# Designing a minibinder for a clostridial helix-turn-helix protein

The target is a helix-turn-helix domain-containing protein from Clostridia.

Target sequence: MDAAGLGNRIHEVRRRAGISSDKLAELCDVGAVHIRKIESGSKVPSIQLFTRICNALQISPHYLLQDSLNGEITQG

Starting binder: DAVEKAIKFVKENASEKAAESLKDLIEKWGVTPEAIEALAALVIVGEDIEDPEEILKEIRKEAKEFKKEQ

Structure prediction before any mutation:
């Protein structure tokens, strides 16, 4: 899993949609710090939160996971 | 089928609620076998699932075979 790639794409899509990190956190029913950690790659969202992010941003999971399609879980 | 294996994995190793979320996401958005592998990896990391490597190898294998057949 490429957590940095996932976070970067979430940030990119969110910003282009004109949605603040605080607003995305509200839509997903989580804390804004949690969203920031996800976008920085410091934290990987649960599948439930990931689904809410996709729905809130109206973006496919395939796009957000594009950097992780090589199947890597750890750097190394 | 990588989709069925991923859903079963999540149901058995995380929760029925997580598996339902994965299933709903797949049904709504449609995902490729490669994306299913990435989703399974996301569940493993996000849910802190113990000893995931054998199951990931199976999902990765199924995703590779599906892509090759296309």
């Amino acid at each position: 899993m490429d957590a940095a790639g996932l976070g970067n794409r979430i940030h990119e899509v969110r910003r282009r949609a004109g949605i603040s990190s605080d607003k995305l956190a509200e839509l997903c029913d989580v804390g804004a710090v949690h969203i920031r950690k996800i976008e920085s790659g410091s934290k990987v969202p649960s599948i439930q939160l990931f689904t809410r992010i996709c729905n809130a941003l109206q973006i496919s999971p395939h796009y957000l996971l594009q950097d992780s399609l090589n199947g890597e879980i750890t750097q190394g | 089928d990588a989709v069925e294996k991923a859903i079963k994995f999540v149901k058995e190793n995380a929760s029925e609620k997580a598996a339902e979320s994965l299933k709903d996401l797949i049904e709504k958005w449609g995902v490729t076998p490669e994306a299913i592998e990435a989703l399974a990896a996301l569940v493993i990391v996000g849910e802190d699932i113990e000893d995931p490597e054998e199951i990931l190898k199976e999902i990765r294998k199924e995703a590779k075979e599906f892509k090759k057949e296309q």

All structures and binding changes described here come from computer prediction, and none has been measured in the lab.

## The face around target I47

Can I order the binder mutant D24→E/V45→E/K57→R without expecting to lose binding? Yes, predicted binding improves greatly, and this mutant replaces the starting design as the baseline, the best design so far. In helix 2, D24 has no steady contact, whereas the longer E24 lies against target T51 and hydrogen-bonds to N55. In the loop after helix 3, E45 extends valine's contact with target V44 to P45 and S46. R57 makes no lasting contact. Binder L25 and L39 also reach target I47, and binder L42 forms a backbone-to-backbone hydrogen bond with it. Extra reach plausibly helps, though no single mutation can take the credit.

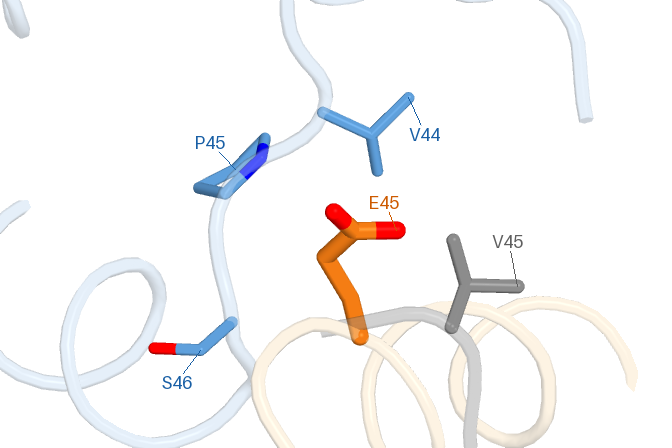
V45→E beside target V44, P45 and S46, with the old binder laid onto the new pose, the old side chain gray, the new one orange and target residues blue. Throughout, dashed lines are the polar contacts of just the one model drawn; only those that persist from model to model count as bonds in the text.

True or false: A41→V/L42→K is predicted to weaken binding. True, and by a lot. In helix 3, V41 only grazes target M1, which alanine rests against. K42 keeps leucine's neighbors, target M1, I47 and F50, but trades the backbone bond with I47 for a hydrogen bond to P45's backbone. Binder L22, L39 and V43 all lose I47, suggesting that a charge disrupts this hydrophobic patch.

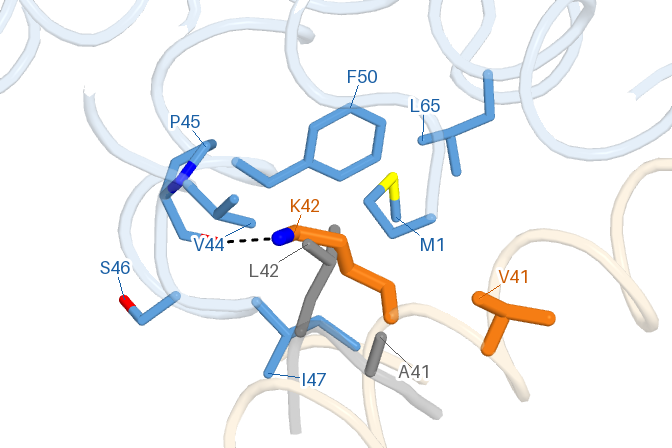
L42→K and A41→V near target M1, P45, I47 and F50.

Does A18→G/A38→G/L39→I raise, lower or preserve predicted binding? It lowers it sharply. Position 18 in helix 2 skims target I47 and Q48 either way. In helix 3, G38 gives up alanine's packing on target L65, while I39 loses F50 and only brushes I47 and L65. Glycine tends to destabilize helices, and isoleucine's branch near the backbone may fit poorly here.

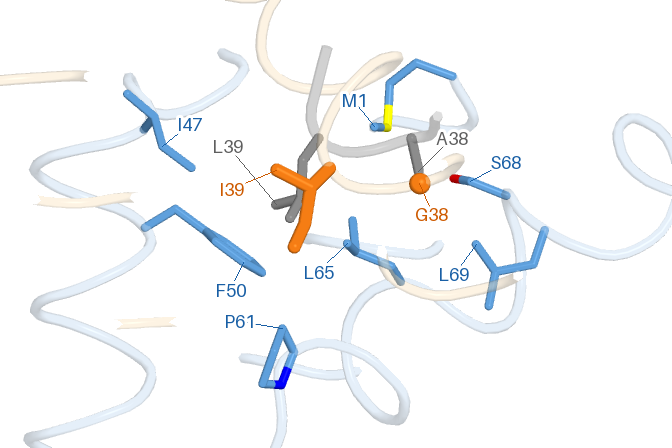
L39→I and A38→G near target I47, F50 and L65.

## Helix 2 and the start of helix 3

Say we engineer L25→I/A35→V into the binder. Should we expect a gain, a loss or no real change? A predicted gain, so both mutations join the baseline. I25 keeps leucine's partners, target I47, F50, T51 and P61. At position 35 in helix 3, alanine hardly reaches target H62, but valine sits against it. Filling that small gap is a reasonable explanation, although I25 may also contribute.

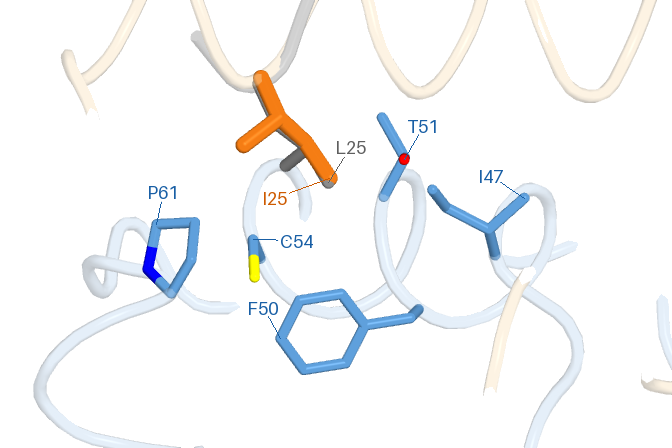
L25→I among target I47, F50, T51 and P61.

What happens to predicted affinity when G30→L/E34→F is introduced? It falls steeply. F34 in helix 3 leaves glutamate's partner, target L69, for E72, and binder E45 loses target S46. Position 30, in the loop after helix 2, has no steady contact before or after. Glycine allows backbone angles that leucine resists, so part of the cost may lie in the binder's own fold.

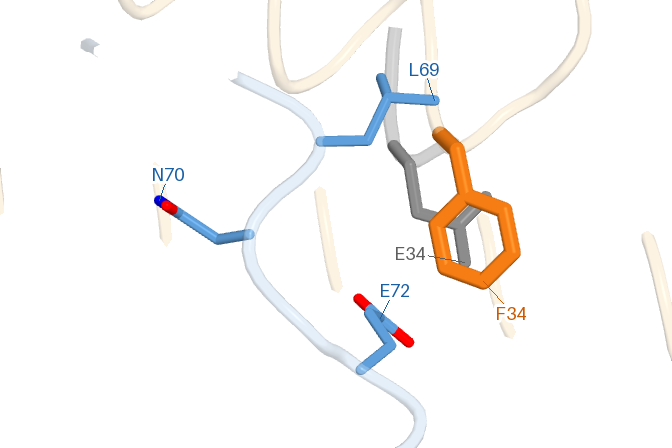
E34→F near target L69, N70 and E72.

My supervisor asks: is E24→P/E45→D predicted to bind better than the baseline? No, it is far poorer. P24 loses target T51 and N55, and proline is likely to distort helix 2. D45 keeps the negative charge but holds only target V44, suggesting that length matters in this loop. The backbone bond between binder L42 and target I47 also disappears.

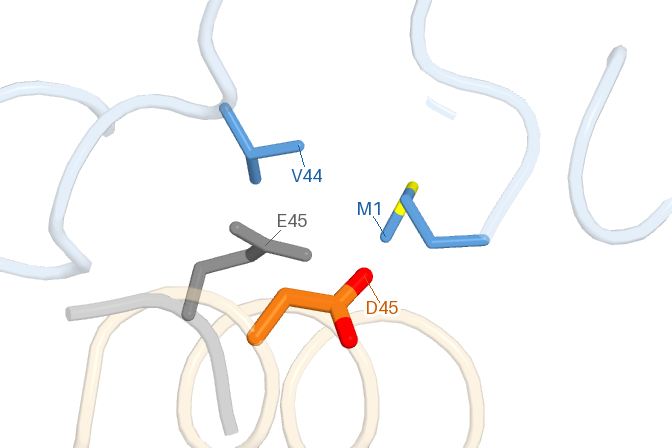
E45→D near target M1 and V44, with the old binder laid onto the new pose.

Can I order K28→E/L39→V and expect binding to survive? No, predicted binding drops heavily. In the baseline, K28 of helix 2 hydrogen-bonds to target N55, and L39 nestles against target I47, F50 and L65. The mutant cannot be placed reliably, so its contacts are unknown. Glutamate cannot donate a hydrogen bond as lysine does, and valine may be too short; either could be responsible.

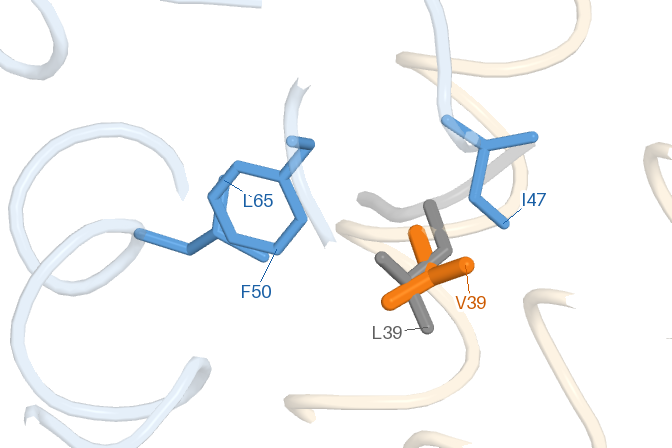
L39→V near target I47, F50 and L65.

## Helix 3 beside target L65 and the polar rim

True or false: A18→T/E24→Y/A38→V makes a weaker binder in the model. True, much weaker. T18 settles against target I47, and V38 adds target M1, S68 and L69 to alanine's L65. However, Y24 keeps target T51 without the hydrogen bond to N55, while binder E34 loses target L69 and binder E45 loses target P45. The added packing apparently fails to make up for these losses.

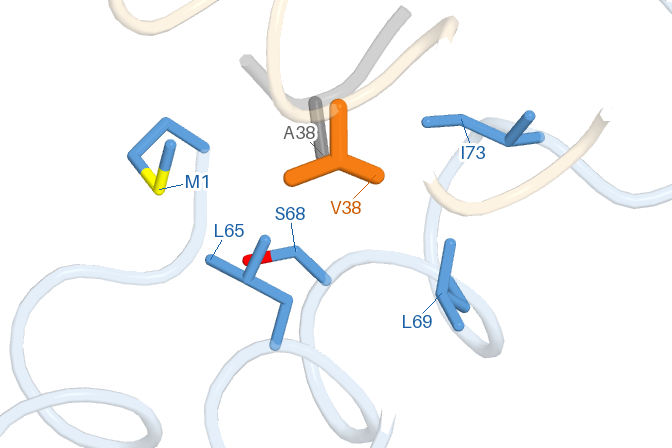
A38→V among target M1, L65, S68 and L69.

Would S21→E/A38→M/L39→A raise, lower or preserve computed binding? It lowers it greatly, and no trustworthy pose emerges. In the baseline, S21 of helix 2 lies against target I47 and Q48, A38 against L65, and L39 against I47, F50 and L65. Enlarging the small residues may crowd the interface, while trimming leucine probably leaves a hollow.

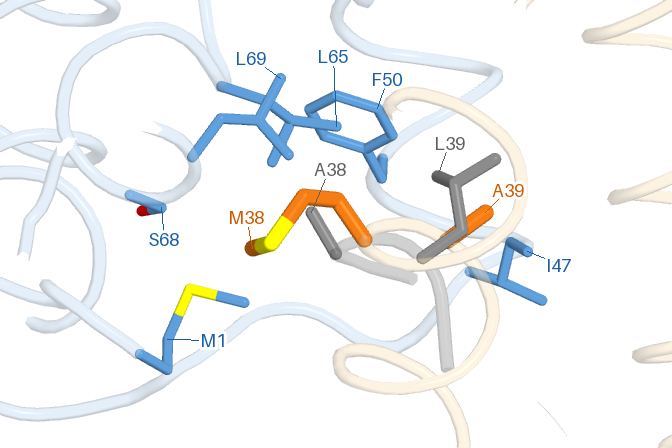
A38→M and L39→A near target I47, F50, L65 and L69.

Suppose we build A38→V/E45→L. Is the prediction a gain, a loss or no real change? A large loss. V38 spreads from target L65 to M1, S68, L69 and I73, while L45 keeps target V44 but exchanges P45 and S46 for M1. Binder L22 loses target I47, and binder L42 loses its backbone bond there. Bulk at 38 may shift the binder, or the loop may need its glutamate.

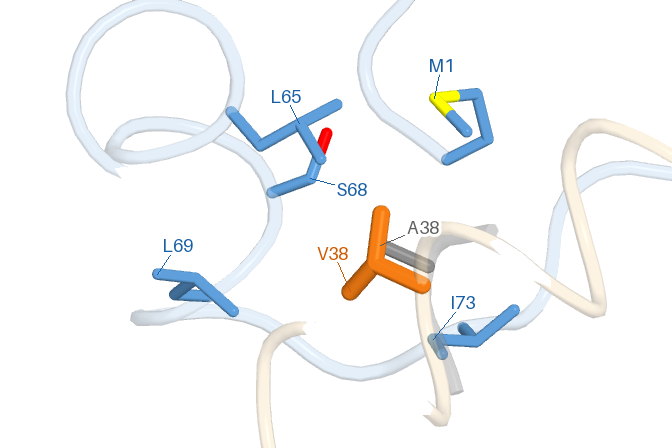
A38→V among target M1, L65, S68, L69 and I73.

How does predicted affinity respond to E24→Q/V31→N? It falls a long way. Glutamine is about the size of glutamate, yet Q24 holds neither target T51 nor N55, and binder L22 and I25 slip off target I47. The carboxylate may be important, though N31, which like valine has no steady target contact, could instead disturb the loop after helix 2.

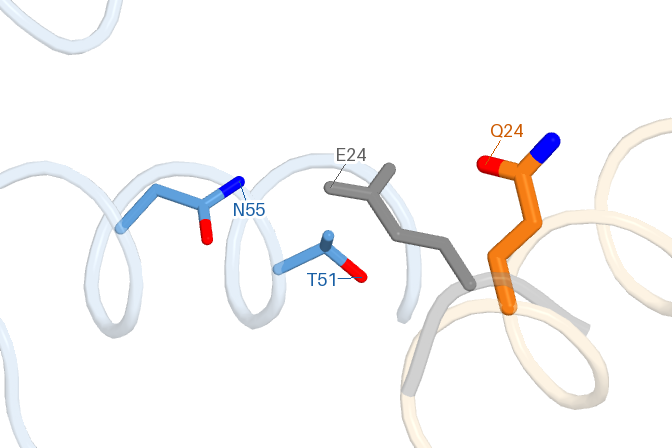
E24→Q near target T51 and N55.

## Position 18 and the edges of the interface

A colleague wants to know whether D1→S/A18→K/E62→I is expected to outdo the baseline. Yes, it is the better predicted binder, and all three mutations are carried forward. K18 lies against target I47, which alanine only skims, plausibly using the hydrocarbon stretch of its long side chain. Binder positions 1 and 62 make no steady contact before or after, and binder S21 and E47 lose target Q48. The contacts explain the gain only partly; the more positive net charge might also matter.

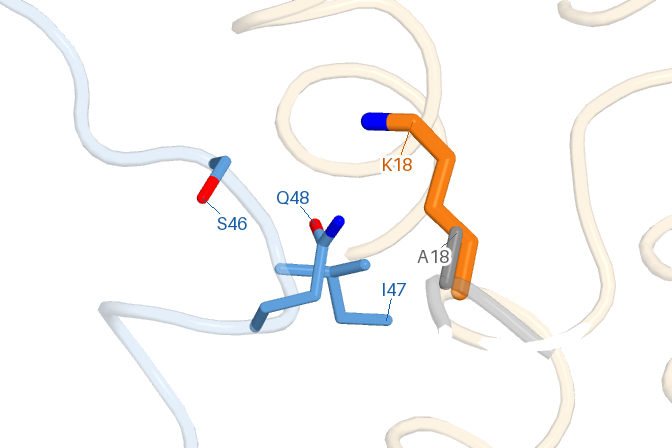
A18→K near target S46, I47 and Q48.

Can I order K18→N/V35→M/G46→Y without worrying about predicted binding? No, it drops, even though each new side chain adds contacts. N18 keeps target I47 and hydrogen-bonds to Q48, and M35 adds target P61 to H62 and L69. In the loop, Y46 covers target V44, P45 and S46 and hydrogen-bonds to V44's backbone, where glycine merely grazes S46. But binder L22 loses target I47 and binder L42 loses its backbone bond, so gains at the edge may come at the center's expense.

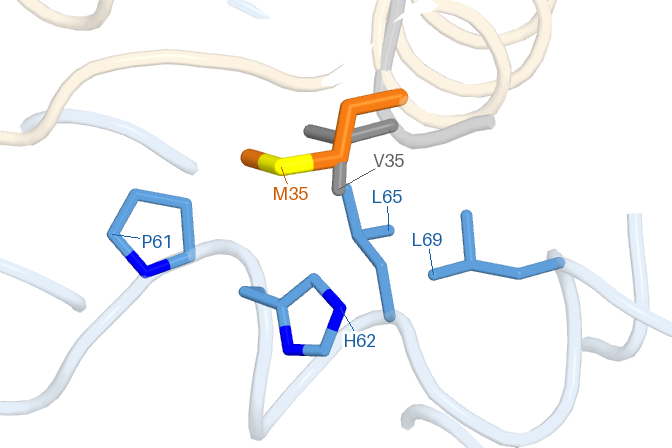
V35→M among target P61, H62, L65 and L69.

True or false: E24→D/A63→L lowers predicted affinity. True, substantially. D24 keeps the charge but loses target T51 and N55, and binder I25 comes away from target I47. Position 63 in helix 4 has no steady target contact in either form. Aspartate makes no lasting contact in the starting design either, so it is probably too short.

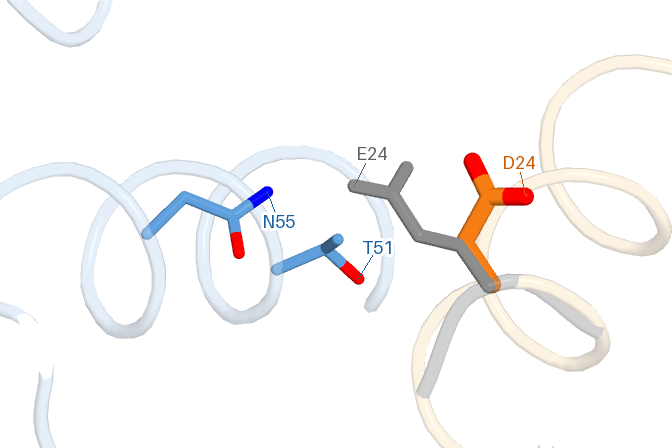
E24→D near target T51 and N55.

Is A38→E/E45→Q/K64→P expected to raise, lower or preserve binding? It lowers it markedly in the model. E38 presses on target M1, L65 and S68, which alanine only brushes in this baseline, placing a charge in largely nonpolar surroundings. Binder L39 loses target L65, and Q45 keeps target V44 but not S46. P64 has no steady target contact but may kink helix 4.

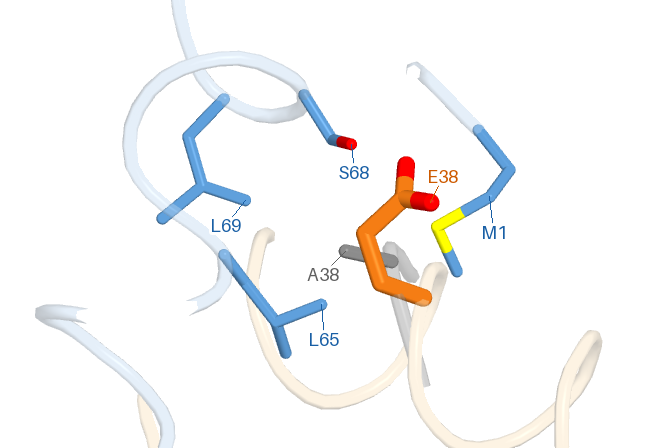
A38→E among target M1, L65, S68 and L69.

Say we introduce K18→E/E34→R/E37→M. Does predicted binding gain, lose or hold? It loses heavily. E18 still touches target I47, R34 still touches target L69, and position 37 in helix 3 stays without a steady partner. The backbone bond from binder L42 to target I47 vanishes, but the mutated residues' contacts explain little. Either charge reversal could be involved.

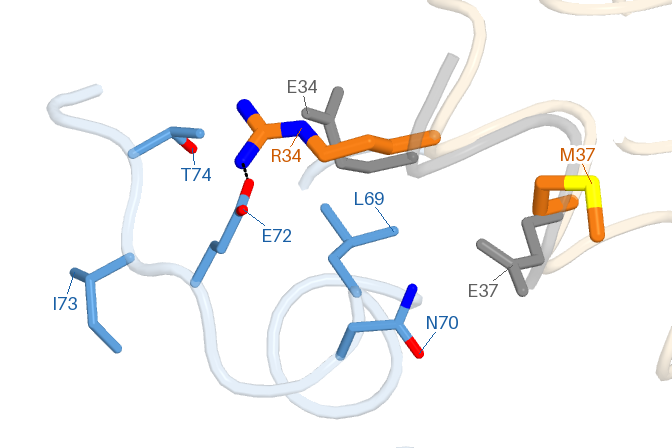
E34→R and E37→M near target L69, E72 and I73.

What becomes of modeled affinity with K18→Q/A41→I? It declines steeply. Q18 preserves the contact with target I47, and I41 adds target I73 to M1, yet neighboring binder L42 again loses its backbone bond. A branched side chain at 41 may displace helix 3, or position 18 may benefit from lysine's charge.

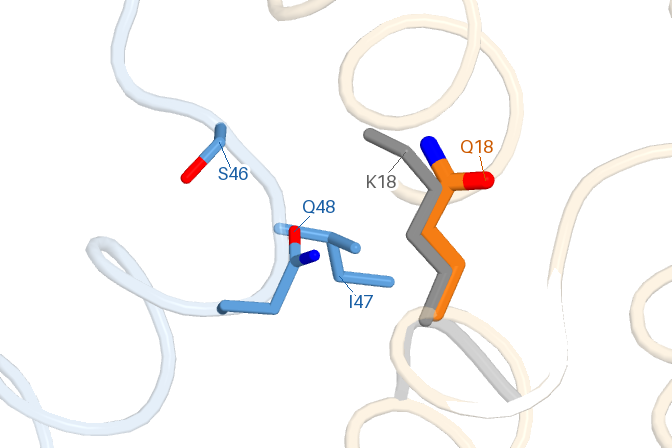
K18→Q near target S46, I47 and Q48.

My supervisor would like this checked: does T32→V/E45→L/A63→K beat the baseline in the prediction? No, it is much poorer and has no dependable pose. In the baseline, loop residue T32 only grazes target H62, E45 meets target V44 and S46, and A63 has no steady partner. Leucine may again be a poor substitute at 45, or losing threonine's hydroxyl may unsettle the start of helix 3.

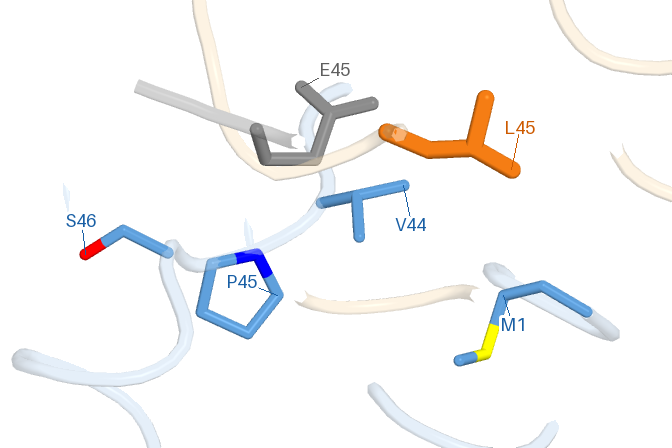
E45→L near target M1, V44, P45 and S46.

## What this target wants from a binder

The best design overall is the start plus D1→S/A18→K/D24→E/L25→I/A35→V/V45→E/K57→R/E62→I. It is predicted to bind far better than the starting design, with a confidently modeled interface.

Final binder: SAVEKAIKFVKENASEKKAESLKEIIEKWGVTPEVIEALAALVIEGEDIEDPEEILREIRKIAKEFKKEQ

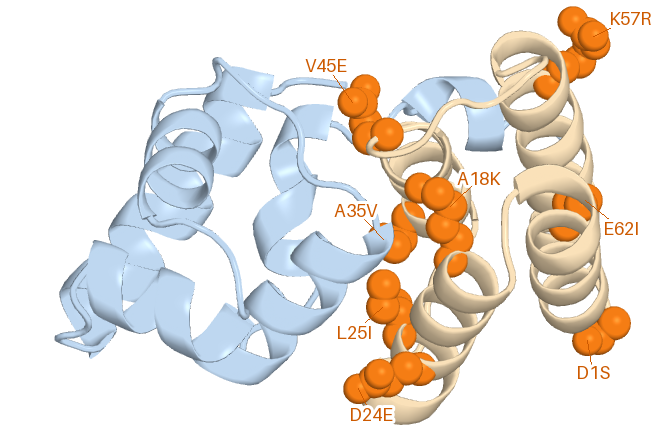
The final complex, with the target pale blue, the binder pale orange and side chains that differ from the start shown as orange spheres.

The predictions favor a hydrophobic center, in which binder I25, L39 and L42 cover target I47 and F50, supported by binder S21, L22 and V43 around I47. The backbone hydrogen bond between binder L42 and target I47 is missing from many poorer mutants. Alongside this center, binder W29 lies over target Q58 through P61, and binder V35 and E34 meet the H62 and L69 region.

At the rim, the predictions favor long, charged side chains: binder E24 and K28 bonding to target N55, E45 along target V44 and S46, and K18 against target I47. Binder positions 38 and 41 appear to suit alanine.

The changes to avoid are charge in the hydrophobic center, shorter or differently branched residues at 39, bulk at 38 or 41, replacement of the glutamates at 24 and 45, and proline or glycine within helices. Because every mutant combines mutations, these preferences are inferences, but extra contacts at the edge repeatedly fail to improve predicted binding when the hold on target I47 loosens.